# A minibinder for a DUF1064 domain-containing protein from Oscillospiraceae

Target sequence: MRLELDDLPPRYREQALKQIADRERRRAKRVEPVAKVQMTGILPQNAPKSEQDYYLTVILPKIQSGEVVKVLPRETFLLLPRRVFCGIKLPAAHYTPDFLLEHRDGKIEAVEVKSKFTRAAQRDYIYRRRLFIDLIAEPRGWTFTEHITEE

Starting binder: QPPLREIPVSPEDEAVLAAILGFPPEVRLRNARLFRRGGRYYAIYQLDPDYDPDYPPDAMVVDFWDQ

All structures and effects on binding here are a model's predictions, presumably reasonable guesses, and none has been measured.

## G22L

What happens when leucine replaces the binder's Gly22, a loop residue sharing a backbone hydrogen bond with the target's Val31?

Predicted affinity is lower, and the starting design remains the reference. The mutant cannot be placed reliably on the target. The loop may need a backbone shape that glycine adopts more easily.

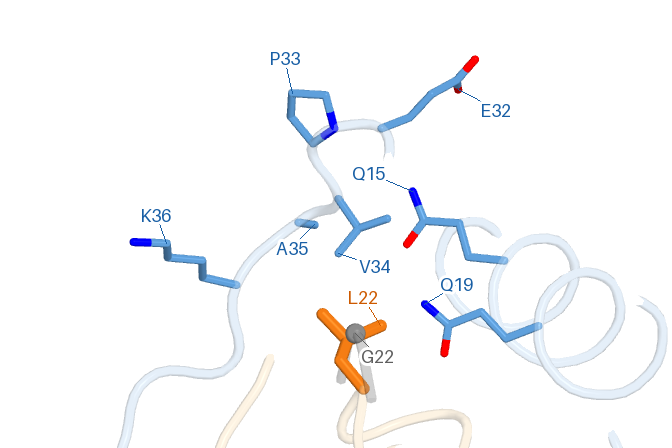
G22L near the target's Glu32, Pro33 and Val34, with the old side chain gray, the new one orange and target residues blue. In every panel, a dashed line is a polar contact in that particular model; some don't hold up in repeat predictions, and the text doesn't count them.

## D58N

The binder's Asp58 sits in a loop against the target's Gln45. What does asparagine do there?

It brings a predicted gain, and this mutant becomes the reference. Asn58 keeps the contact and adds a backbone hydrogen bond with that glutamine. Removing the charge while keeping the size may let the loop settle closer.

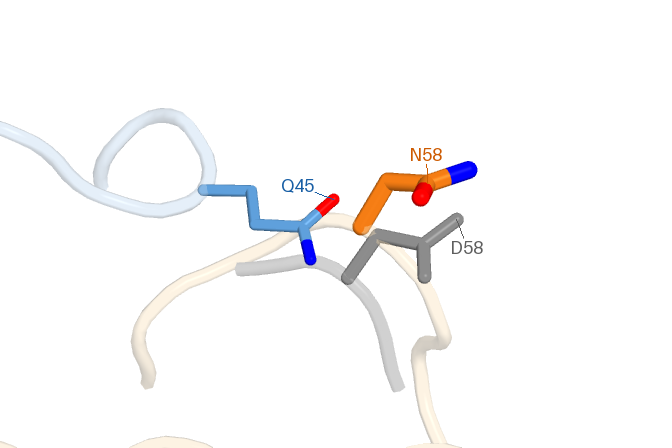
D58N beside the target's Gln45.

## A59V

In the binder's third strand, Ala59 only grazes the target from Ile42 to Gln45. How does valine compare?

The predicted loss is large, so the reference stands. Val59 rests on the target's Ile42, but the binder shifts and its N-terminal stretch loses contact with the target's Leu3 and Pro61. The shift may matter more than the local fit.

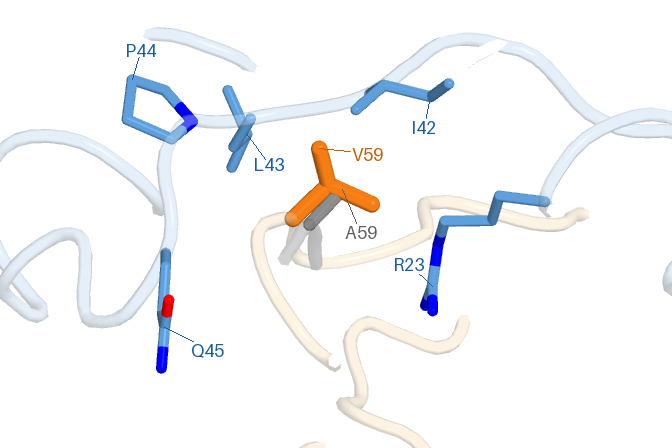
A59V with the target's Ile42, Leu43, Pro44 and Gln45.

## F64E

Phe64, in the same binder strand, lies against the target's Gln38 and Thr40 and shares a backbone hydrogen bond with the former. What if it becomes glutamate?

This mutant scores above the reference and replaces it. Glu64 keeps the backbone bond and the threonine contact, and adds a hydrogen bond to the target's Gln64. The binder shifts, leaving the target's Leu3 and Glu4 while its Phe23 meets the target's Arg2. These polar surroundings plausibly suit a carboxylate better than a ring.

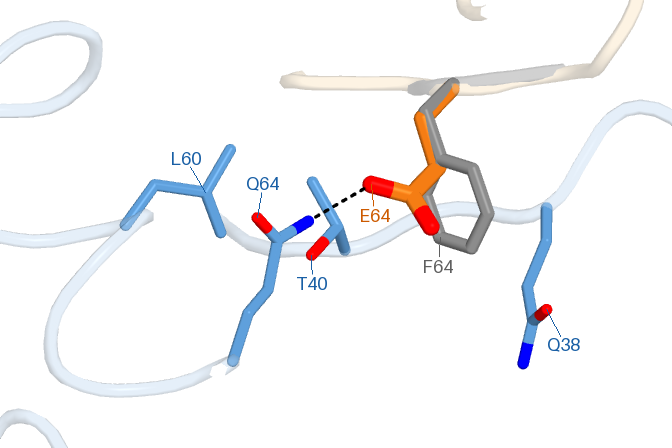
F64E among the target's Gln38, Thr40, Leu60 and Gln64.

## E64Y

The binder's Glu64 now touches the target's Gln38, Thr40 and Gln64. How does tyrosine fare in its place?

The predicted effect is negative, and glutamate stays. Tyr64 gains a hydrogen bond to the target's Gln38 but lacks the one to its Gln64, and a shift separates the binder's Phe23 from the target's Arg2. Both aromatic residues trail glutamate, suggesting that its bond is worth more than ring packing.

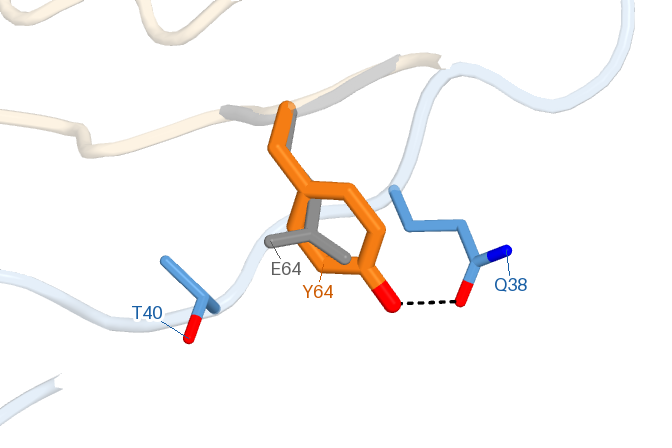
E64Y beside the target's Gln38 and Thr40.

## Q46D

What comes of putting aspartate at the binder's Gln46, a loop residue hydrogen-bonded to the target's Asn46?

Predicted affinity is much lower, and the substitution is dropped. Asp46 bonds to that asparagine's backbone instead, and the binder moves, losing contacts with the target's Arg2 and Gln38. A shorter, charged side chain probably cannot reproduce glutamine's geometry.

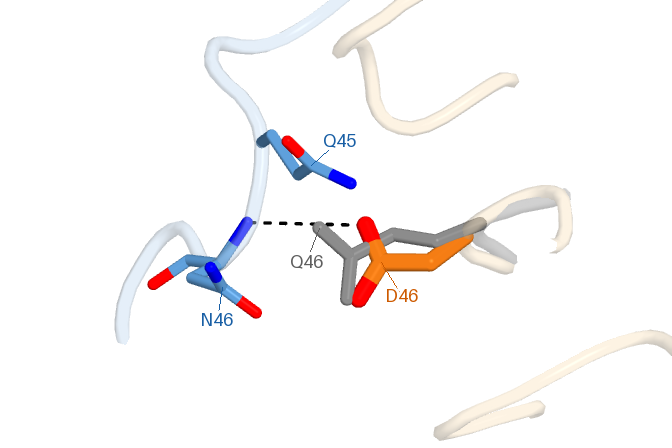
Q46D with the target's Gln45 and Asn46.

## R33W

Arg33, in the binder's first strand, lies along the target's Lys49, hydrogen-bonds to its Gln52 and forms a salt bridge with its Asp53. What does tryptophan do here?

The mutant scores far below the reference, which is kept. No dependable binding arrangement emerges. A rigid, neutral ring cannot supply the salt bridge and likely fits this polar helix face poorly.

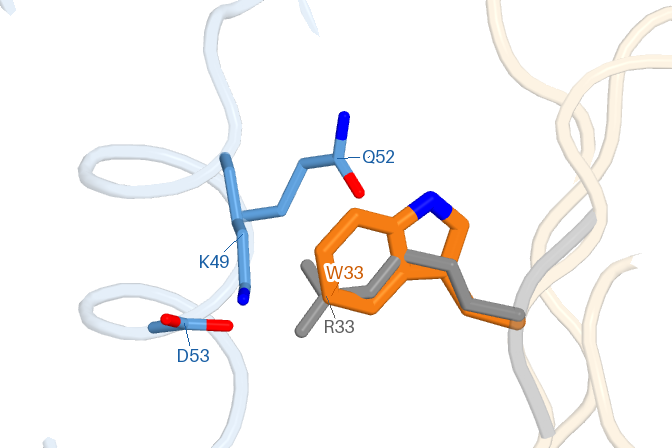
R33W facing the target's Lys49, Gln52 and Asp53.

## D63P

The binder's Asp63, in the third strand, contacts the target's Val37 and Gln38. What follows when it becomes proline?

A large predicted loss follows, and aspartate is retained. The binder docks differently, with Pro63 just brushing the target's Val37. Proline restricts the backbone and has no amide hydrogen, so it probably distorts the strand that pairs with the target.

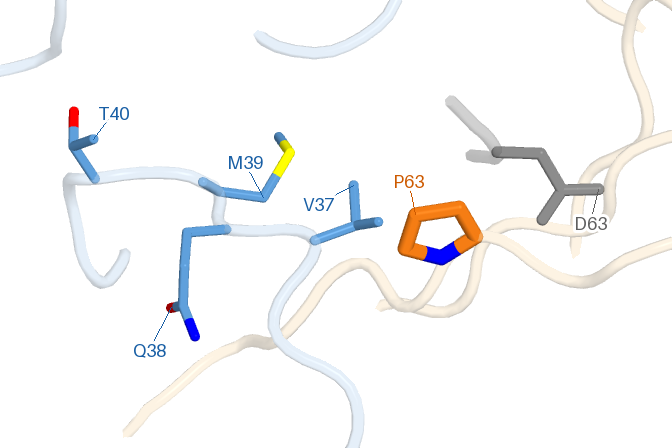
D63P alongside the target's Val37, Gln38, Met39 and Thr40.

## Q1L and R37P

The binder's terminal Gln1 touches the target's Pro61, and Arg37, in its first strand, hydrogen-bonds to the backbone of the target's Leu56. How do leucine and proline, respectively, fare together?

The predicted effect is strongly negative, and neither is kept. In a shifted complex, Leu1 finds the target's Asp53, Tyr54, Thr57, Val58 and His147. Pro37 makes no lasting contact, and the binder's Glu64 loses its bond to the target's Gln64. Proline in a strand is a plausible culprit, but neither substitution is tested alone.

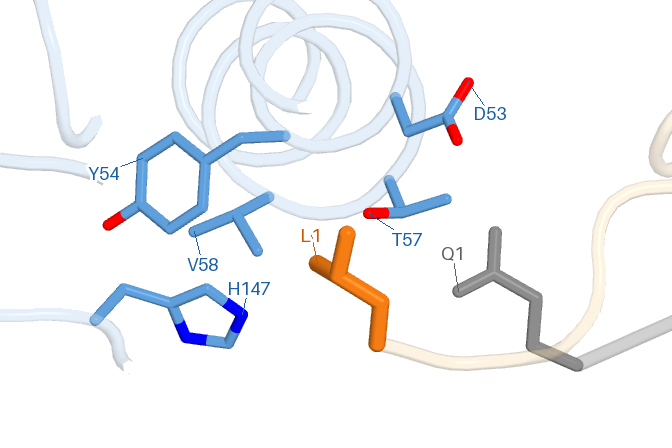
Q1L with the target's Asp53, Tyr54, Thr57, Val58 and His147.

## G22S and R33K

What if serine replaces the binder's Gly22, now only skimming the target's Arg2, while lysine replaces Arg33, the partner of the target's Lys49, Gln52 and Asp53?

Predicted affinity falls steeply, leaving the reference in place. The mutant has no trustworthy position on the target. Lysine keeps the charge but may miss arginine's hydrogen-bond geometry, and serine may strain the loop. Either could be responsible.

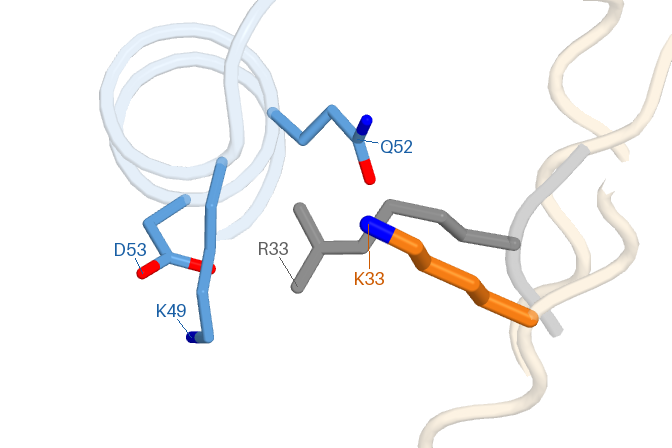
R33K near the target's Lys49, Gln52 and Asp53.

## I44A

Ile44, in the binder's second strand, nestles against the target's Leu43, Gln52 and Leu56. What is the effect of alanine?

It is a large predicted loss, so isoleucine stays. The model no longer settles on a convincing complex. Trimming the side chain to a methyl group likely leaves a hollow in a central hydrophobic patch.

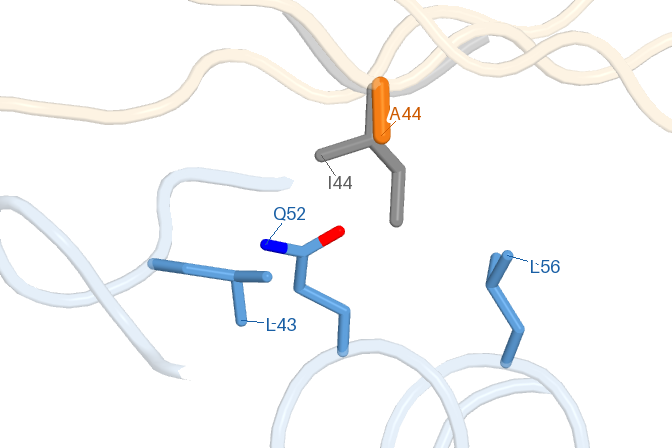
I44A opposite the target's Leu43, Gln52 and Leu56.

## A59V and D63S

The binder's Ala59 now has no consistent target contact, while Asp63 touches the target's Val37 and Gln38. What happens with valine at 59 and serine at 63?

Predicted affinity is higher, and the pair enters the reference. Val59 meets the target's Ile42, and Ser63 lightly touches the target from Val37 to Thr40. As the binder shifts, its Met60 gains the target's Gln45 and its Trp65 the target's Ala35, while its Phe23 and Asn58 lose contacts.

A59V alone brought a large predicted loss, so context seems to matter. Serine may help the strand accommodate valine, but F64E has also arrived since then, and D63S is never tested alone.

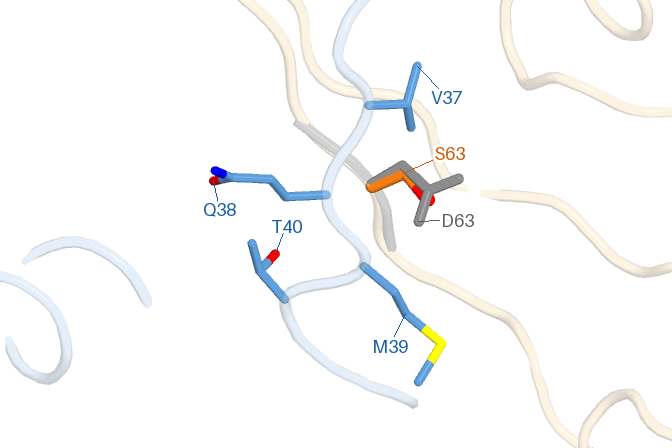
D63S alongside the target's Val37, Gln38, Met39 and Thr40.

## Q1N

How does asparagine compare with the binder's Gln1, which rests on the target's Pro61?

Predicted affinity is about the same, and the reference is unchanged. Asn1 holds no regular contact with the target, suggesting that this terminal touch contributes little.

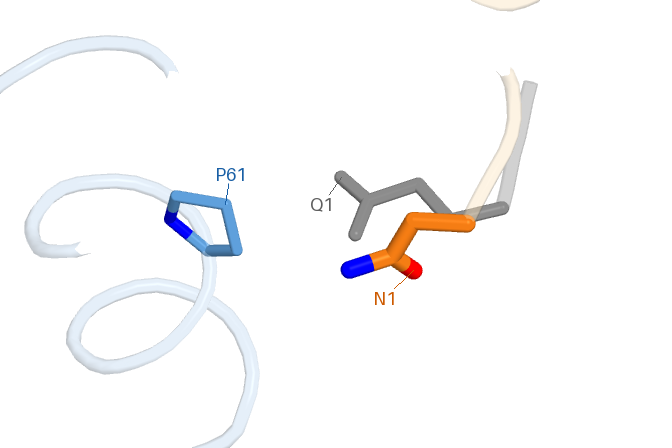
Q1N near the target's Pro61.

## L21V

Leu21, in the binder's helix, leans on the target's Val37. What does valine do in its place?

The mutant scores below the reference and is set aside. Val21 keeps the contact. Elsewhere, the binder's Glu64 gains a hydrogen bond to the target's Thr40, and its Met60 loses the target's Leu43. These changes do not clearly explain the result, though valine generally suits helices less well than leucine.

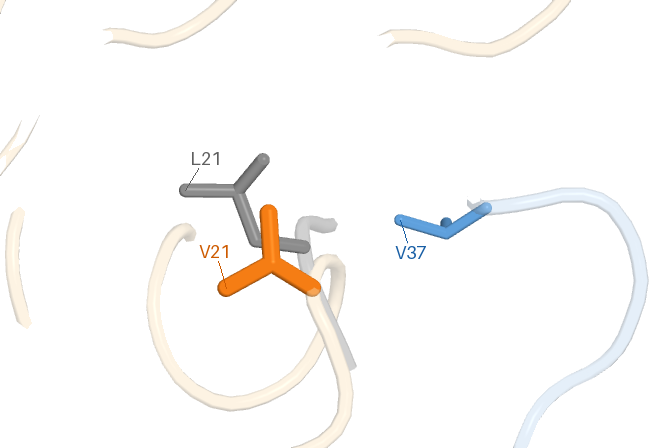
L21V beside the target's Val37.

## D52L and V61I

The binder's Asp52 lies in a loop without stable target contact, and Val61, in the third strand, touches the target's Met39. What do leucine at 52 and isoleucine at 61 do together?

The predicted effect is roughly neutral, and neither is adopted. Although the binder shifts, Leu52 still finds no steady partner and Ile61 meets the same methionine, which may be why little changes.

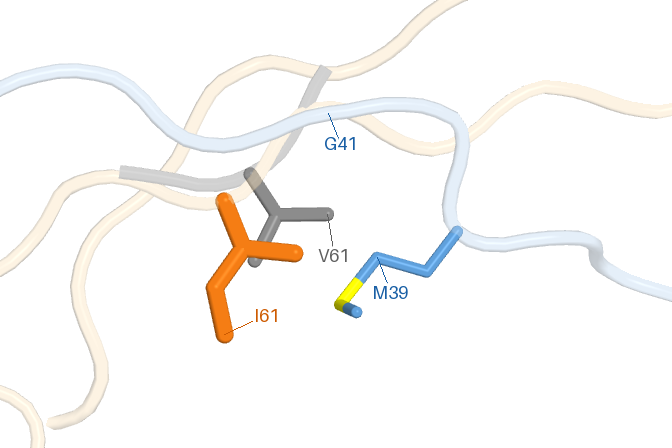
V61I, from the double mutant, with the target's Met39 and Gly41.

## V61I

And what does isoleucine alone do at the binder's Val61, against the target's Met39?

The mutant scores level with the reference, so valine remains. Ile61 keeps the methionine contact, and the binder's Asn58 regains the target's Gln45. Either branched hydrophobic residue appears to fit.

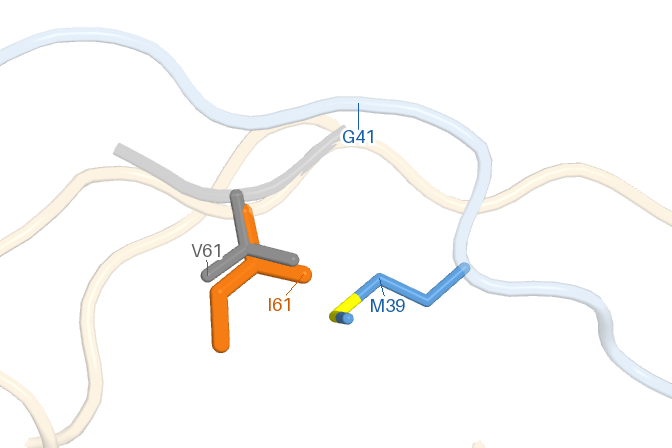
V61I with the target's Met39 and Gly41.

## What does this target want from a binder?

The best design carries D58N, A59V, D63S and F64E, and its predicted affinity is far higher than the starting design's, with a confidently modelled interface.

Final binder: QPPLREIPVSPEDEAVLAAILGFPPEVRLRNARLFRRGGRYYAIYQLDPDYDPDYPPNVMVVSEWDQ

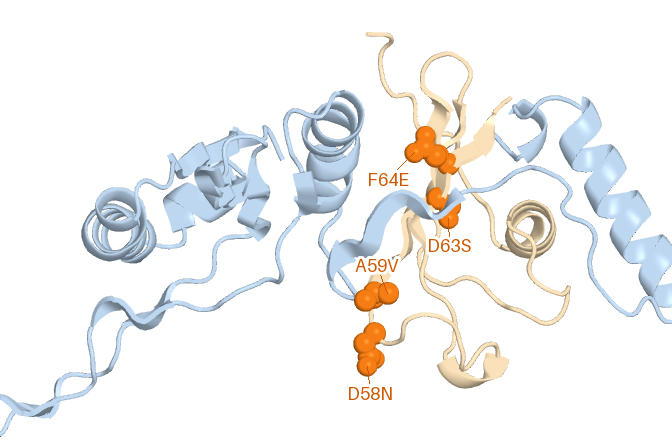
The whole final complex, with the target pale blue, the binder pale orange and the side chains that differ from the start as orange spheres.

The predictions favor a binder strand that pairs with the target's strand from Gln38 to Leu43, through backbone hydrogen bonds from the binder's Met60, Val62 and Glu64. Along it, they favor glutamate over an aromatic ring at 64, and accept valine or isoleucine at 61. Valine at 59 is favored only in the design that also has Ser63 and Glu64.

Against the target's helix, the predictions favor the bulky hydrophobic Ile44 of the binder beside Leu56, and the binder's Arg33 paired with Gln52 and Asp53. Elsewhere in the binder, they prefer neutral amides to aspartate at 46 and 58, leucine at 21 and glycine at 22.

They argue against proline in the pairing strand, shrinking Ile44 to alanine and trading Arg33 for a bulky ring. Extra contacts alone are a poor guide, since several mutants gain them and still lose predicted affinity.